# A Binder for an Acidic Archaeal Domain, Residue by Residue

The target is a DUF4367 domain-containing protein from *Methanobrevibacter smithii*, a methane-producing archaeon common in the human gut. The sequence used here may be only one domain of the full protein.

Target sequence: MINGYEQDYESIINEDSTNLYGDPIHSYTVSFNGEDGSVTISIMTRYSEPFTQEDALDAGSNNQYMTSTVENIGGKTGKLVEDRSLGHSEYSFWYVEDGVEIVIDSDSVDKIEYVISNAN

The site is mostly a face of β-strands, with loops along its edges. Serines and threonines offer hydrogen bonds, while Glu15, Asp83, Glu90 and Asp105 supply negative charge. Between them lie greasier patches around Leu20, Met44, Met66, Leu86 and Trp94.

The binder is a 90-residue miniprotein whose strands and second helix meet this face.

Starting sequence: MKYKYKKRLVEIDVEEYIEELEEAKEYIDEDNEDLLENVDYFLEFLKKLRDKGREKQSFLVFEFEDPDIPLAKLRNNDGNIFSIPKEVLK

Computed backbone of the complex, before any changes:
Amino acid sequence: MINGYEQDYESIINEDSTNLYGDPIHSYTVSFNGEDGSVTISIMTRYSEPFTQEDALDAGSNNQYMTSTVENIGGKTGKLVEDRSLGHSEYSFWYVEDGVEIVIDSDSVDKIEYVISNAN
Amino acid sequence: MKYKYKKRLVEIDVEEYIEELEEAKEYIDEDNEDLLENVDYFLEFLKKLRDKGREKQSFLVFEFEDPDIPLAKLRNNDGNIFSIPKEVLK
């Protein structure tokens, strides 16, 4: 659990699907709500083979409204994607741990770091 | 609170969404270049999927509770991220 946040049980997604490359993926996604906004954590397992760091580094793009950079946040190296198209910054941080791909969506890098530090 | 959202999984029909977005563009003020560009960016992605024969695509949809945010954020599990008008989502 994450201090200062409440889990949104209606937000839980627990699904098998096929990604754009035809790989069978299991995903577990949950959102948390706090006084300063929402945070979403997605945990993805690929049935065919473990995810690698290289897989996470493919996230995002670079354009007028979106910047993607490799970052170390909370001791995890991954891809930080900043999307500004909504009128404020929305971040996603994509990284791999033990063959599992993890995505944290938040309006703040500080919140992403907090989640990583408190979810491990 | 600021930037709270509801999140849900949406599976879309690729061809149907292309048609809906093309229609929605007709109602976007031509001076709203940012929104038109966002819609075109998503359209371009969907047209690539159609050309590859993909009929359906799933996205996580983040619908912000603030009524002054007219766009929803969409992302898939492959790292593709988009913004589109909330009214296109169904």
């Amino acid at each position: 659990m994450i201090n200062g946040y409440e889990q949104d049980y209606e937000s839980i997604i627990n699904e098998d699907s096929t990604n754009l490359y035809g790989d069978p993926i299991h995903s577990y996604t949950v959102s948390f709500n706090g006084e300063d906004g929402s945070v979403t954590i997605s945990i993805m397992t690929r049935y065919s083979e473990p995810f690698t760091q290289e897989d996470a580094l493919d996230a995002g793009s670079n354009n007028q409204y979106m910047t993607s950079t490799v970052e170390n946040i909370g001791g995890k190296t991954g891809k930080l994607v900043e999307d500004r198209s909504l009128g404020h910054s929305e971040y996603s941080f994509w990284y791999v741990e033990d063959g599992v791909e993890i995505v944290i969506d938040s309006d703040s890098v500080d919140k992403i770091e907090y989640v990583i530090s408190n979810a491990n | 609170m600021k930037y709270k959202y509801k999140k849900r999984l949406v599976e879309i029909d690729v061809e149907e969404y292309i048609e809906e977005l093309e229609e929605a563009k007709e109602y976007i003020d031509e001076d709203n270049e940012d929104l038109l560009e966002n819609v075109d960016y998503f359209l371009e992605f969907l047209k690539k999927l159609r050309d590859k024969g993909r009929e359906k695509q799933s996205f996580l949809v983040f619908e912000f509770e603030d009524p002054d945010i007219p766009l929803a954020k969409l992302r898939n599990n492959d790292g593709n991220i988009f913004s589109i008008p909330k009214e296109v989502l169904k």

Every structure and every outcome below is computed: a shift in binding is something a model expects, and nobody has measured it. Each step is compared with the current lead, the best design up to that point. Mutations that score above it are carried forward, and all others are dropped.

## Strand 3 and the binder's edges

The first step mutates leucine 71 to tyrosine, on the binder's strand 3. The new design scores far below the starting design, which remains the current lead. The old leucine packs against the target's Leu86, and so does the new tyrosine, so the local contacts don't explain the drop. Some losses appear elsewhere: the binder's Lys4 leaves the target's Gly37, and Tyr5 gives up hydrogen bonds to Ser38 and Thr40.

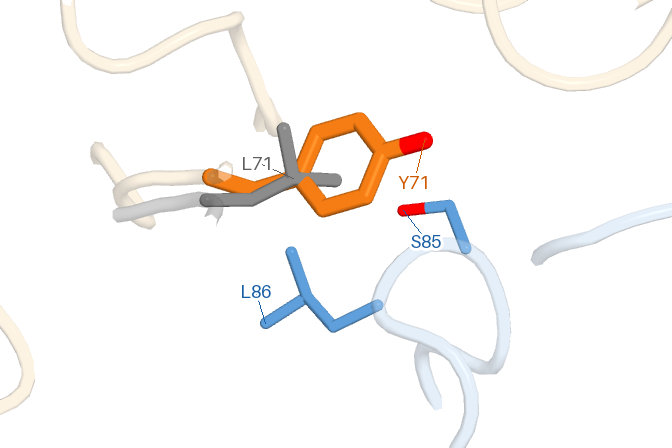
Leucine 71 to tyrosine, with the old side chain in gray, the new one in orange and the target's Ser85 and Leu86 in blue. These views use one predicted model apiece and draw its polar contacts as dashes; the text follows the consensus of the predictions, so the two can differ.

The next step combines three mutations: tyrosine 3 to histidine in the N-terminal loop, lysine 73 to arginine on strand 3, and glycine 79 to alanine on strand 4. Together they score above the starting design and become the current lead. His3 still packs on the target's His88 and Asp107, and its backbone now pairs with that of Ser38. Lys73 has a salt bridge with Asp105; Arg73 reaches both Asp83 and Asp105 and also packs on Leu86 and Glu90. Ala79 loses glycine's backbone pairing with Gly60 but packs on Ala59 and Trp94. A second salt bridge suits so acidic a surface, though the three mutations arrive together and none can claim the gain.

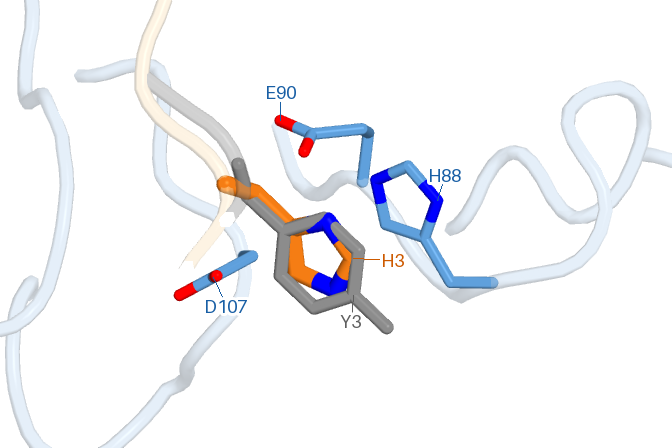
Tyrosine 3 to histidine, beside the target's His88, Glu90 and Asp107.

## Tyr5 and Phe64 on the paired strands

Tyrosine 5 to phenylalanine, on strand 1, comes next. By the model this design is much less likely to bind than the current lead, and the tyrosine stays. Tyr5 packs on the target's Ser38, its side chain hydrogen-bonds to Thr40, and its backbone bonds to Ser38. Phe5 packs on Ser38 and Thr40 but makes none of those hydrogen bonds. The likely reason is the missing hydroxyl, which leaves the ring nothing to offer a polar stretch of strand.

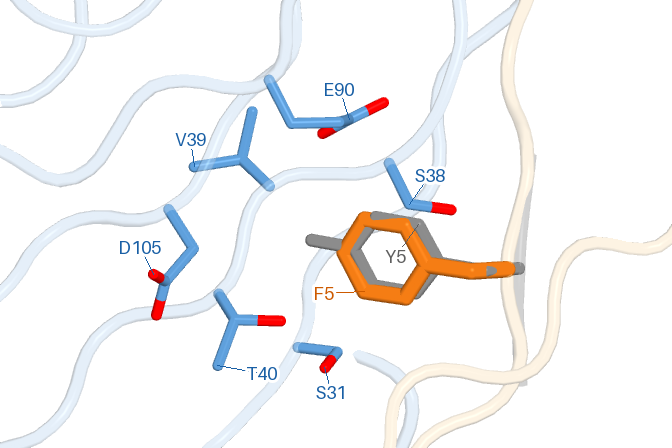
Tyrosine 5 to phenylalanine, among the target's Ser31, Ser38, Val39, Thr40, Glu90 and Asp105.

On strand 2, phenylalanine 64 is mutated to glutamate. The result scores far below the current lead and is dropped. Phe64 packs on the target's Leu86 and Glu90, whereas Glu64 gives up both and hydrogen-bonds to His88. The poor score probably reflects a negative charge replacing a greasy ring close to the target's own Glu90. Around it, Tyr5 turns toward Glu90 and loses its backbone bond to Ser38.

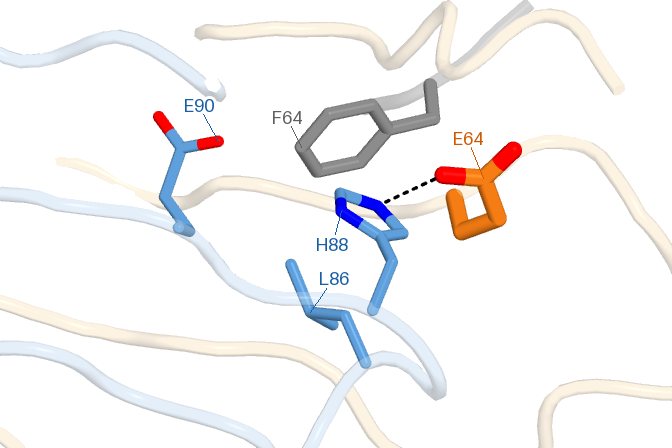
Phenylalanine 64 to glutamate, near the target's Leu86, His88 and Glu90.

## The turn after strand 3, and its neighbors

Asparagine 77 to histidine changes the loop that follows strand 3. This design scores below the current lead, a plain loss rather than a large one, so Asn77 is kept. Asn77 packs on the target's Met44. His77 does the same and adds a hydrogen bond to Ser17, so on contacts alone it should look no worse. The contacts leave this result unexplained.

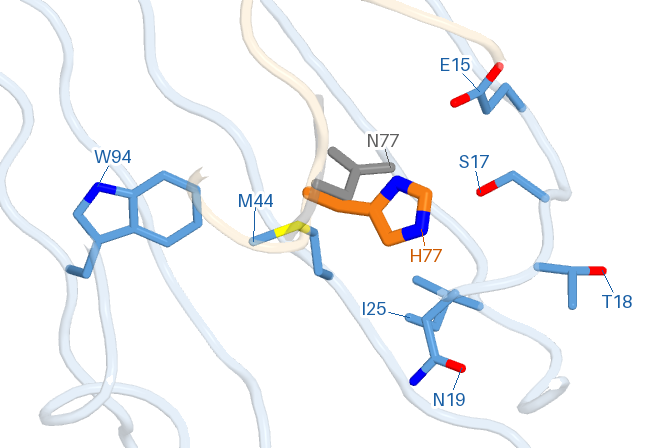
Asparagine 77 to histidine, with the target's Glu15, Ser17, Thr18, Asn19, Ile25, Met44 and Trp94.

The following step returns to strand 3 with leucine 71 to isoleucine. It scores far below the current lead, which stands. Isoleucine is as greasy as leucine and still packs on the target's Leu86, while the binder's Asn77 even gains hydrogen bonds to Ser17 and Ser27. Arg54 loses one to the backbone of Thr18. Tyrosine and isoleucine both fail here in the predictions while keeping the Leu86 contact, so something the contacts don't show seems to favor leucine.

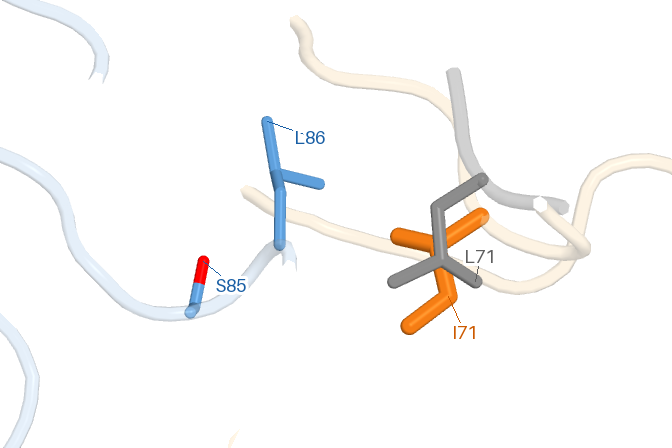
Leucine 71 to isoleucine, against the target's Ser85 and Leu86.

Alanine 79 to isoleucine is a mutation on strand 4. By the model it makes binding much less likely than with the current lead, so the alanine stays. Ala79 packs on the target's Ala59 and Trp94. Ile79 keeps Ala59, swaps Trp94 for Asp58, and restores the backbone pairing with Gly60 that glycine once made. That pairing evidently doesn't rescue the design, and the larger side chain may simply be too big for this spot.

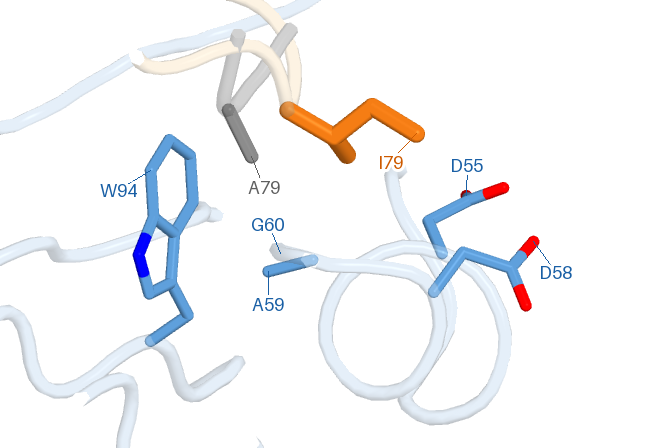
Alanine 79 to isoleucine, beside the target's Asp55, Asp58, Ala59, Gly60 and Trp94.

## The center of the sheet

Phenylalanine 62 to valine alters strand 2. The design scores far below the current lead and goes no further. Phe62 packs on the target's Thr40 and Asp105. With valine, the model can't place the binder with any confidence, so there are no new contacts worth reading. Valine's much smaller surface is a plausible cause.

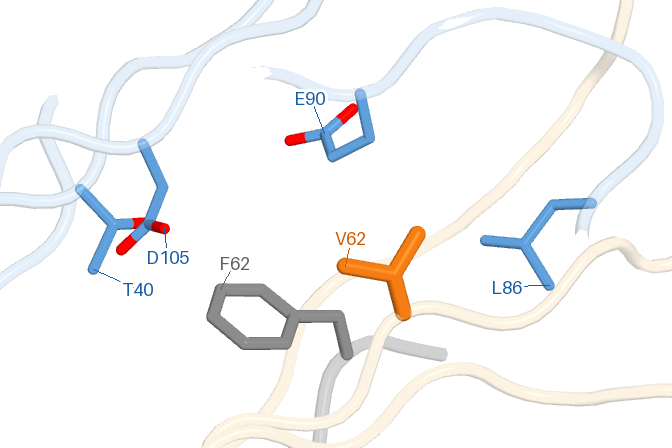
Phenylalanine 62 to valine, near the target's Thr40, Leu86, Glu90 and Asp105.

Arginine 75 to histidine follows, on strand 3. It too scores far below the current lead, and Arg75 remains. The arginine does several jobs at once: it forms a salt bridge with the target's Asp105, hydrogen-bonds to Ser42, and packs on Trp94 and Val103. His75 retains Trp94 and a hydrogen bond to Asp105 but loses the rest. Histidine is shorter and carries less positive charge, which probably makes it a weak substitute beside an aspartate.

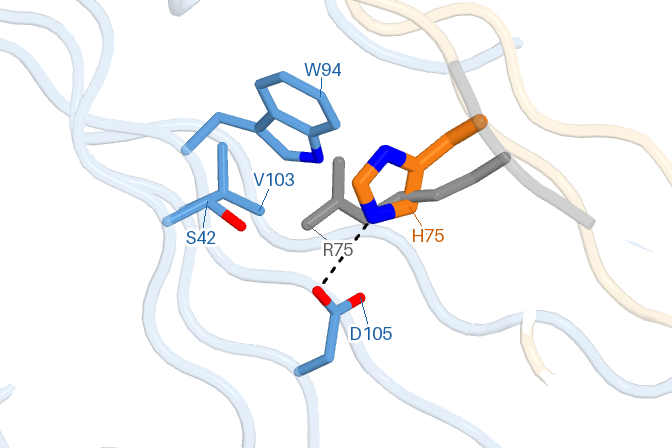
Arginine 75 to histidine, with the target's Ser42, Trp94, Val103 and Asp105.

## The loops around Leu20, and strands 1 and 4

Arginine 54 to valine is a mutation in the loop before strand 2. It scores about level with the current lead, so it isn't adopted. Arg54's side chain hydrogen-bonds to the backbone of the target's Thr18 and Asn19, while Val54 has no lasting contact with the target. In this design, at least, the model seems to put little weight on those hydrogen bonds.

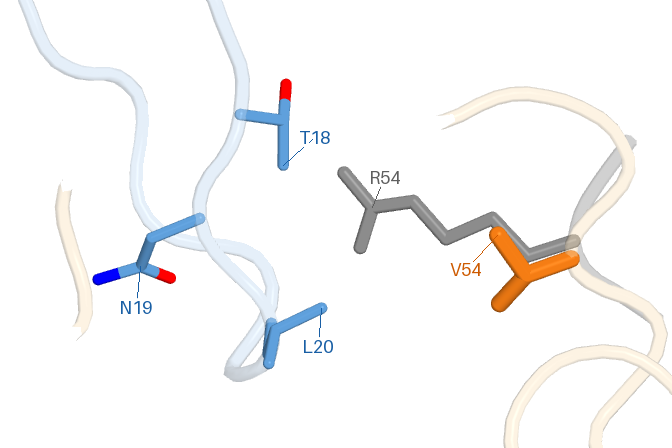
Arginine 54 to valine, by the target's Thr18, Asn19 and Leu20.

Another three-part step pairs histidine 3 to asparagine and arginine 73 to lysine with serine 83 to tyrosine on strand 4. The combination scores far below the current lead, and all three are dropped. Asn3 gains hydrogen bonds to the target's His88, Glu90 and Asp107 but loses its backbone pairing with Ser38. Lys73 keeps only the salt bridge with Asp105, giving up Asp83. Tyr83 trades a hydrogen bond to Ser85 for packing on Asp83, Ser85 and Leu86. The lost salt bridge may contribute, but the blame can't be divided among the three.

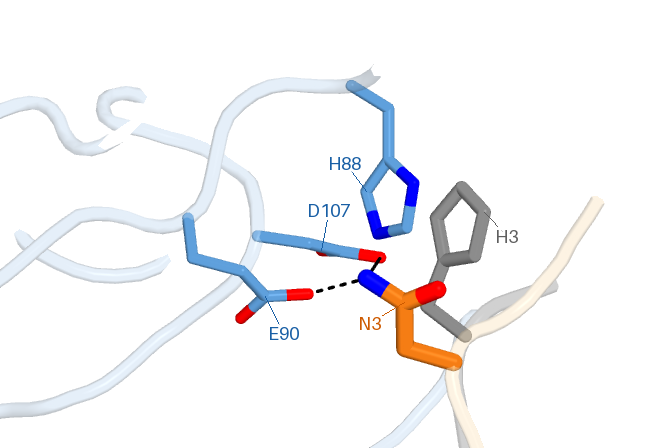
Histidine 3 to asparagine, facing the target's His88, Glu90 and Asp107.

Aspartate 78 to alanine sits in the loop leading into strand 4. By the model, this design is far less likely to bind than the current lead, so Asp78 stays. The aspartate packs on the target's Asn19 and Leu20 and hydrogen-bonds to the backbone of Leu20. Ala78 loses all of this and makes only marginal contact with Trp94. Alanine has no polar group to replace the hydrogen bond, which is the likeliest reason for the fall.

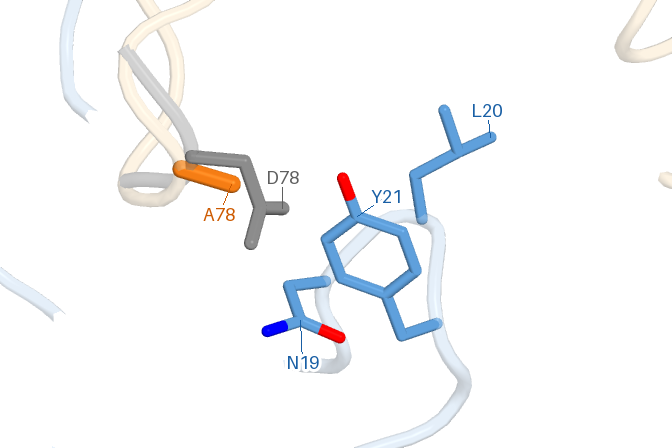
Aspartate 78 to alanine, beside the target's Asn19, Leu20 and Tyr21.

The next step also makes three mutations: lysine 7 to arginine on strand 1, phenylalanine 64 to leucine on strand 2, and asparagine 80 to aspartate on strand 4. Together they score far below the current lead and are discarded. Lys7 hydrogen-bonds to the backbone of the target's Ser11 and packs on Thr29 and Thr40, but Arg7 engages only Thr40. Leu64 keeps Leu86 and exchanges Glu90 for His88. Residue 80 matters little to the contacts either way. Lost aromatic surface at 64 could be part of the cause, yet nothing here separates the three.

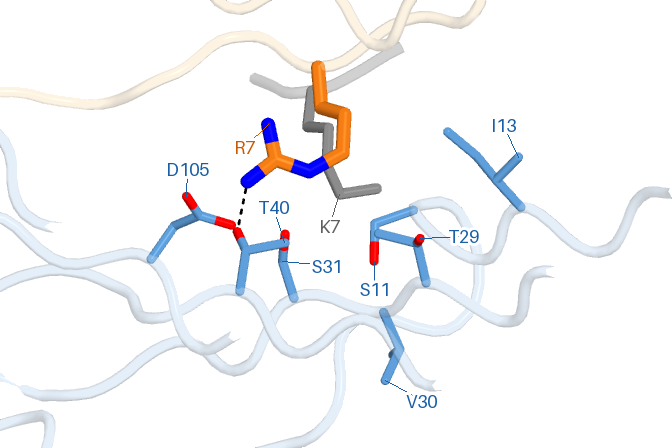
Lysine 7 to arginine, with the target's Ser11, Ile13, Thr29, Val30, Ser31, Thr40 and Asp105.

## The helix facing Tyr65

Asparagine 38 to histidine is a mutation on the binder's second helix. It scores above the current lead and takes its place. Asn38 only grazes the target's Tyr65 and Ser85, whereas His38 packs firmly on both. An aromatic ring probably suits the tyrosine better than a small amide does. The gain has a cost, since the binder's Asp34 loses its contacts with Tyr65.

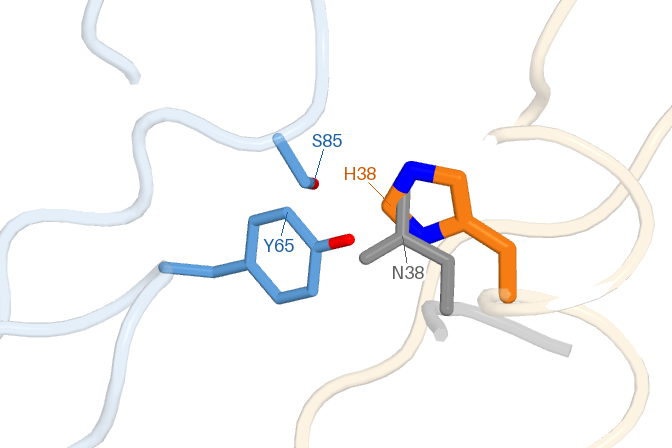
Asparagine 38 to histidine, against the target's Tyr65 and Ser85.

## Arg54 again, and the strands over Glu15

Arginine 54 to leucine revisits the loop before strand 2, now in the new lead. It scores below that lead, by a plain margin, and is not kept. Arg54 hydrogen-bonds to the backbone of the target's Thr18 and Asn19 and packs on Leu20, while Leu54 barely reaches Leu20. Valine lost the same hydrogen bonds without a penalty, so their loss alone doesn't account for this result. The two mutations were also tried in different leads.

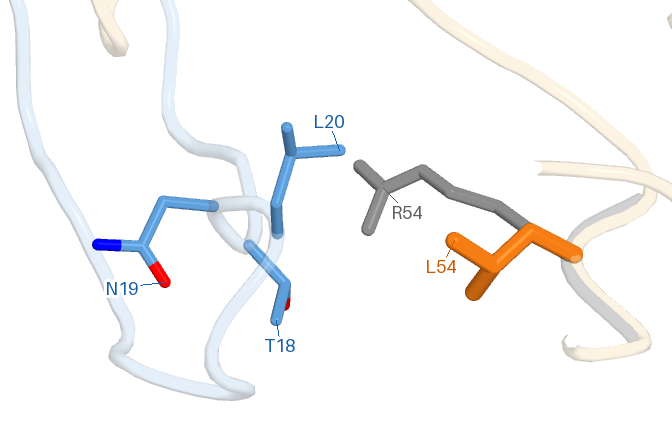
Arginine 54 to leucine, near the target's Thr18, Asn19 and Leu20.

Leucine 9 to phenylalanine, on strand 1, scores below the current lead, again plainly, and is dropped. Both side chains pack on the target's Ile13 and Glu15, so the direct contacts don't tell them apart. Elsewhere, the binder's Ser58 loses a hydrogen bond to Glu15 and Arg54 loses its packing on Leu20. The larger ring may disturb its neighbors, though that is a tentative reading.

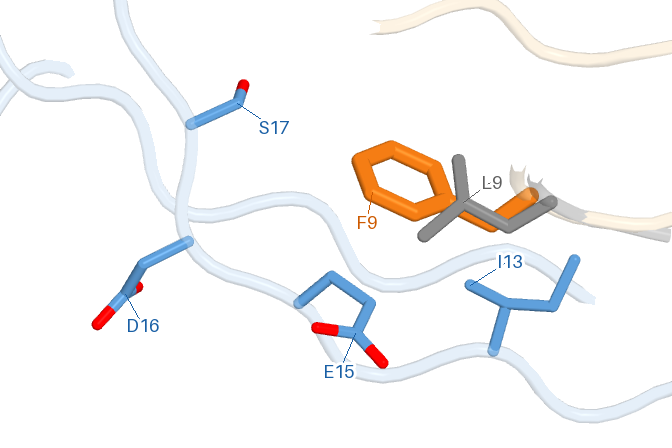
Leucine 9 to phenylalanine, with the target's Ile13, Glu15, Asp16 and Ser17.

Leucine 60 to arginine changes strand 2. It scores above the current lead and becomes the new one. Leu60 does no more than pack on the target's Thr29. Arg60 forms a salt bridge with Glu15, hydrogen-bonds to Ser27 and Thr29, and packs on Ile13. A positive charge beside a glutamate, among hydroxyl-bearing residues, is the natural explanation. On the helix, Asp34 and Glu37 also regain contact with Tyr65.

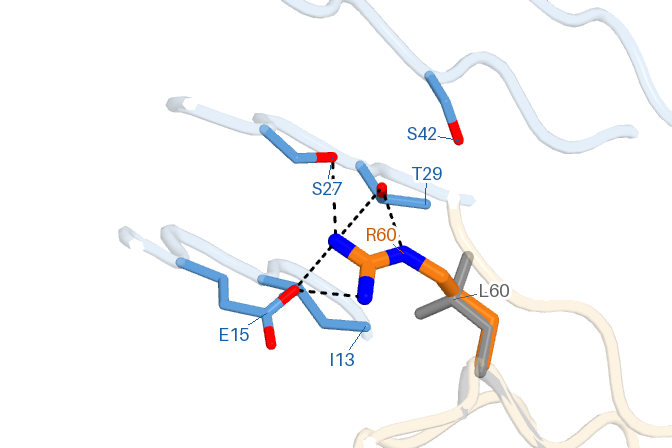
Leucine 60 to arginine, among the target's Ile13, Glu15, Ser27, Thr29 and Ser42.

## The finished interface

The overall best is this last lead. It carries histidine 3, histidine 38, arginine 60, arginine 73 and alanine 79, and the model ranks it far above the starting design, with a confidently predicted interface.

Final sequence: MKHKYKKRLVEIDVEEYIEELEEAKEYIDEDNEDLLEHVDYFLEFLKKLRDKGREKQSFRVFEFEDPDIPLARLRNNDANIFSIPKEVLK

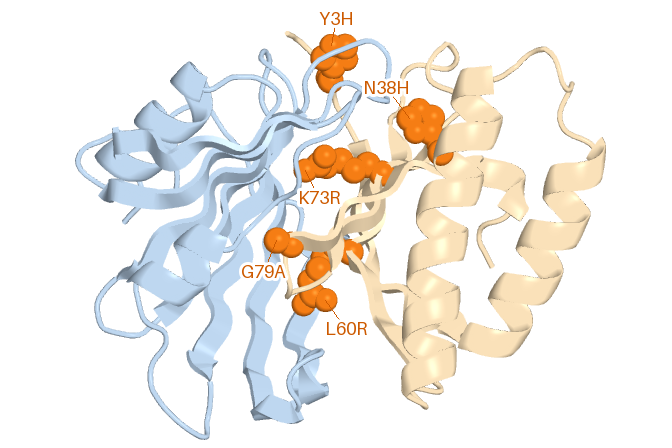
The whole final complex, with the target in pale blue, the binder in pale orange, and the side chains that differ from the start as orange spheres.

## What this target wants from a binder

The predictions favor positive charge where the target is acidic. Arg75 beside Asp105 is the clearest case, since histidine is a poor replacement, and Arg60 beside Glu15 is the clearest gain. Arg73, between Asp83 and Asp105, fits the pattern, but it was only ever changed in company, as was His3.

They also favor aromatic side chains with particular roles. Position 5 needs tyrosine's hydroxyl as well as its ring. Position 62 wants phenylalanine rather than valine. Position 64 does badly with glutamate, and perhaps with leucine, which was tried only alongside other mutations. Histidine at 38 suits Tyr65.

Other positions call for a close fit. Leucine is preferred at 71 over tyrosine and isoleucine, and at 9 over phenylalanine, for reasons the contacts don't settle. Alanine works at 79 where isoleucine does not. Asp78 should stay for its hold on Leu20, and asparagine outscores histidine at 77. Position 54 remains open: valine is tolerated, leucine is not, and each was judged in a different lead.

What to avoid, then, is negative charge near Glu90, the loss of polar groups that bond to the target's strands and loops, and extra bulk at 79. Matching contacts are no guarantee either: several mutations here keep their neighbors and still score lower.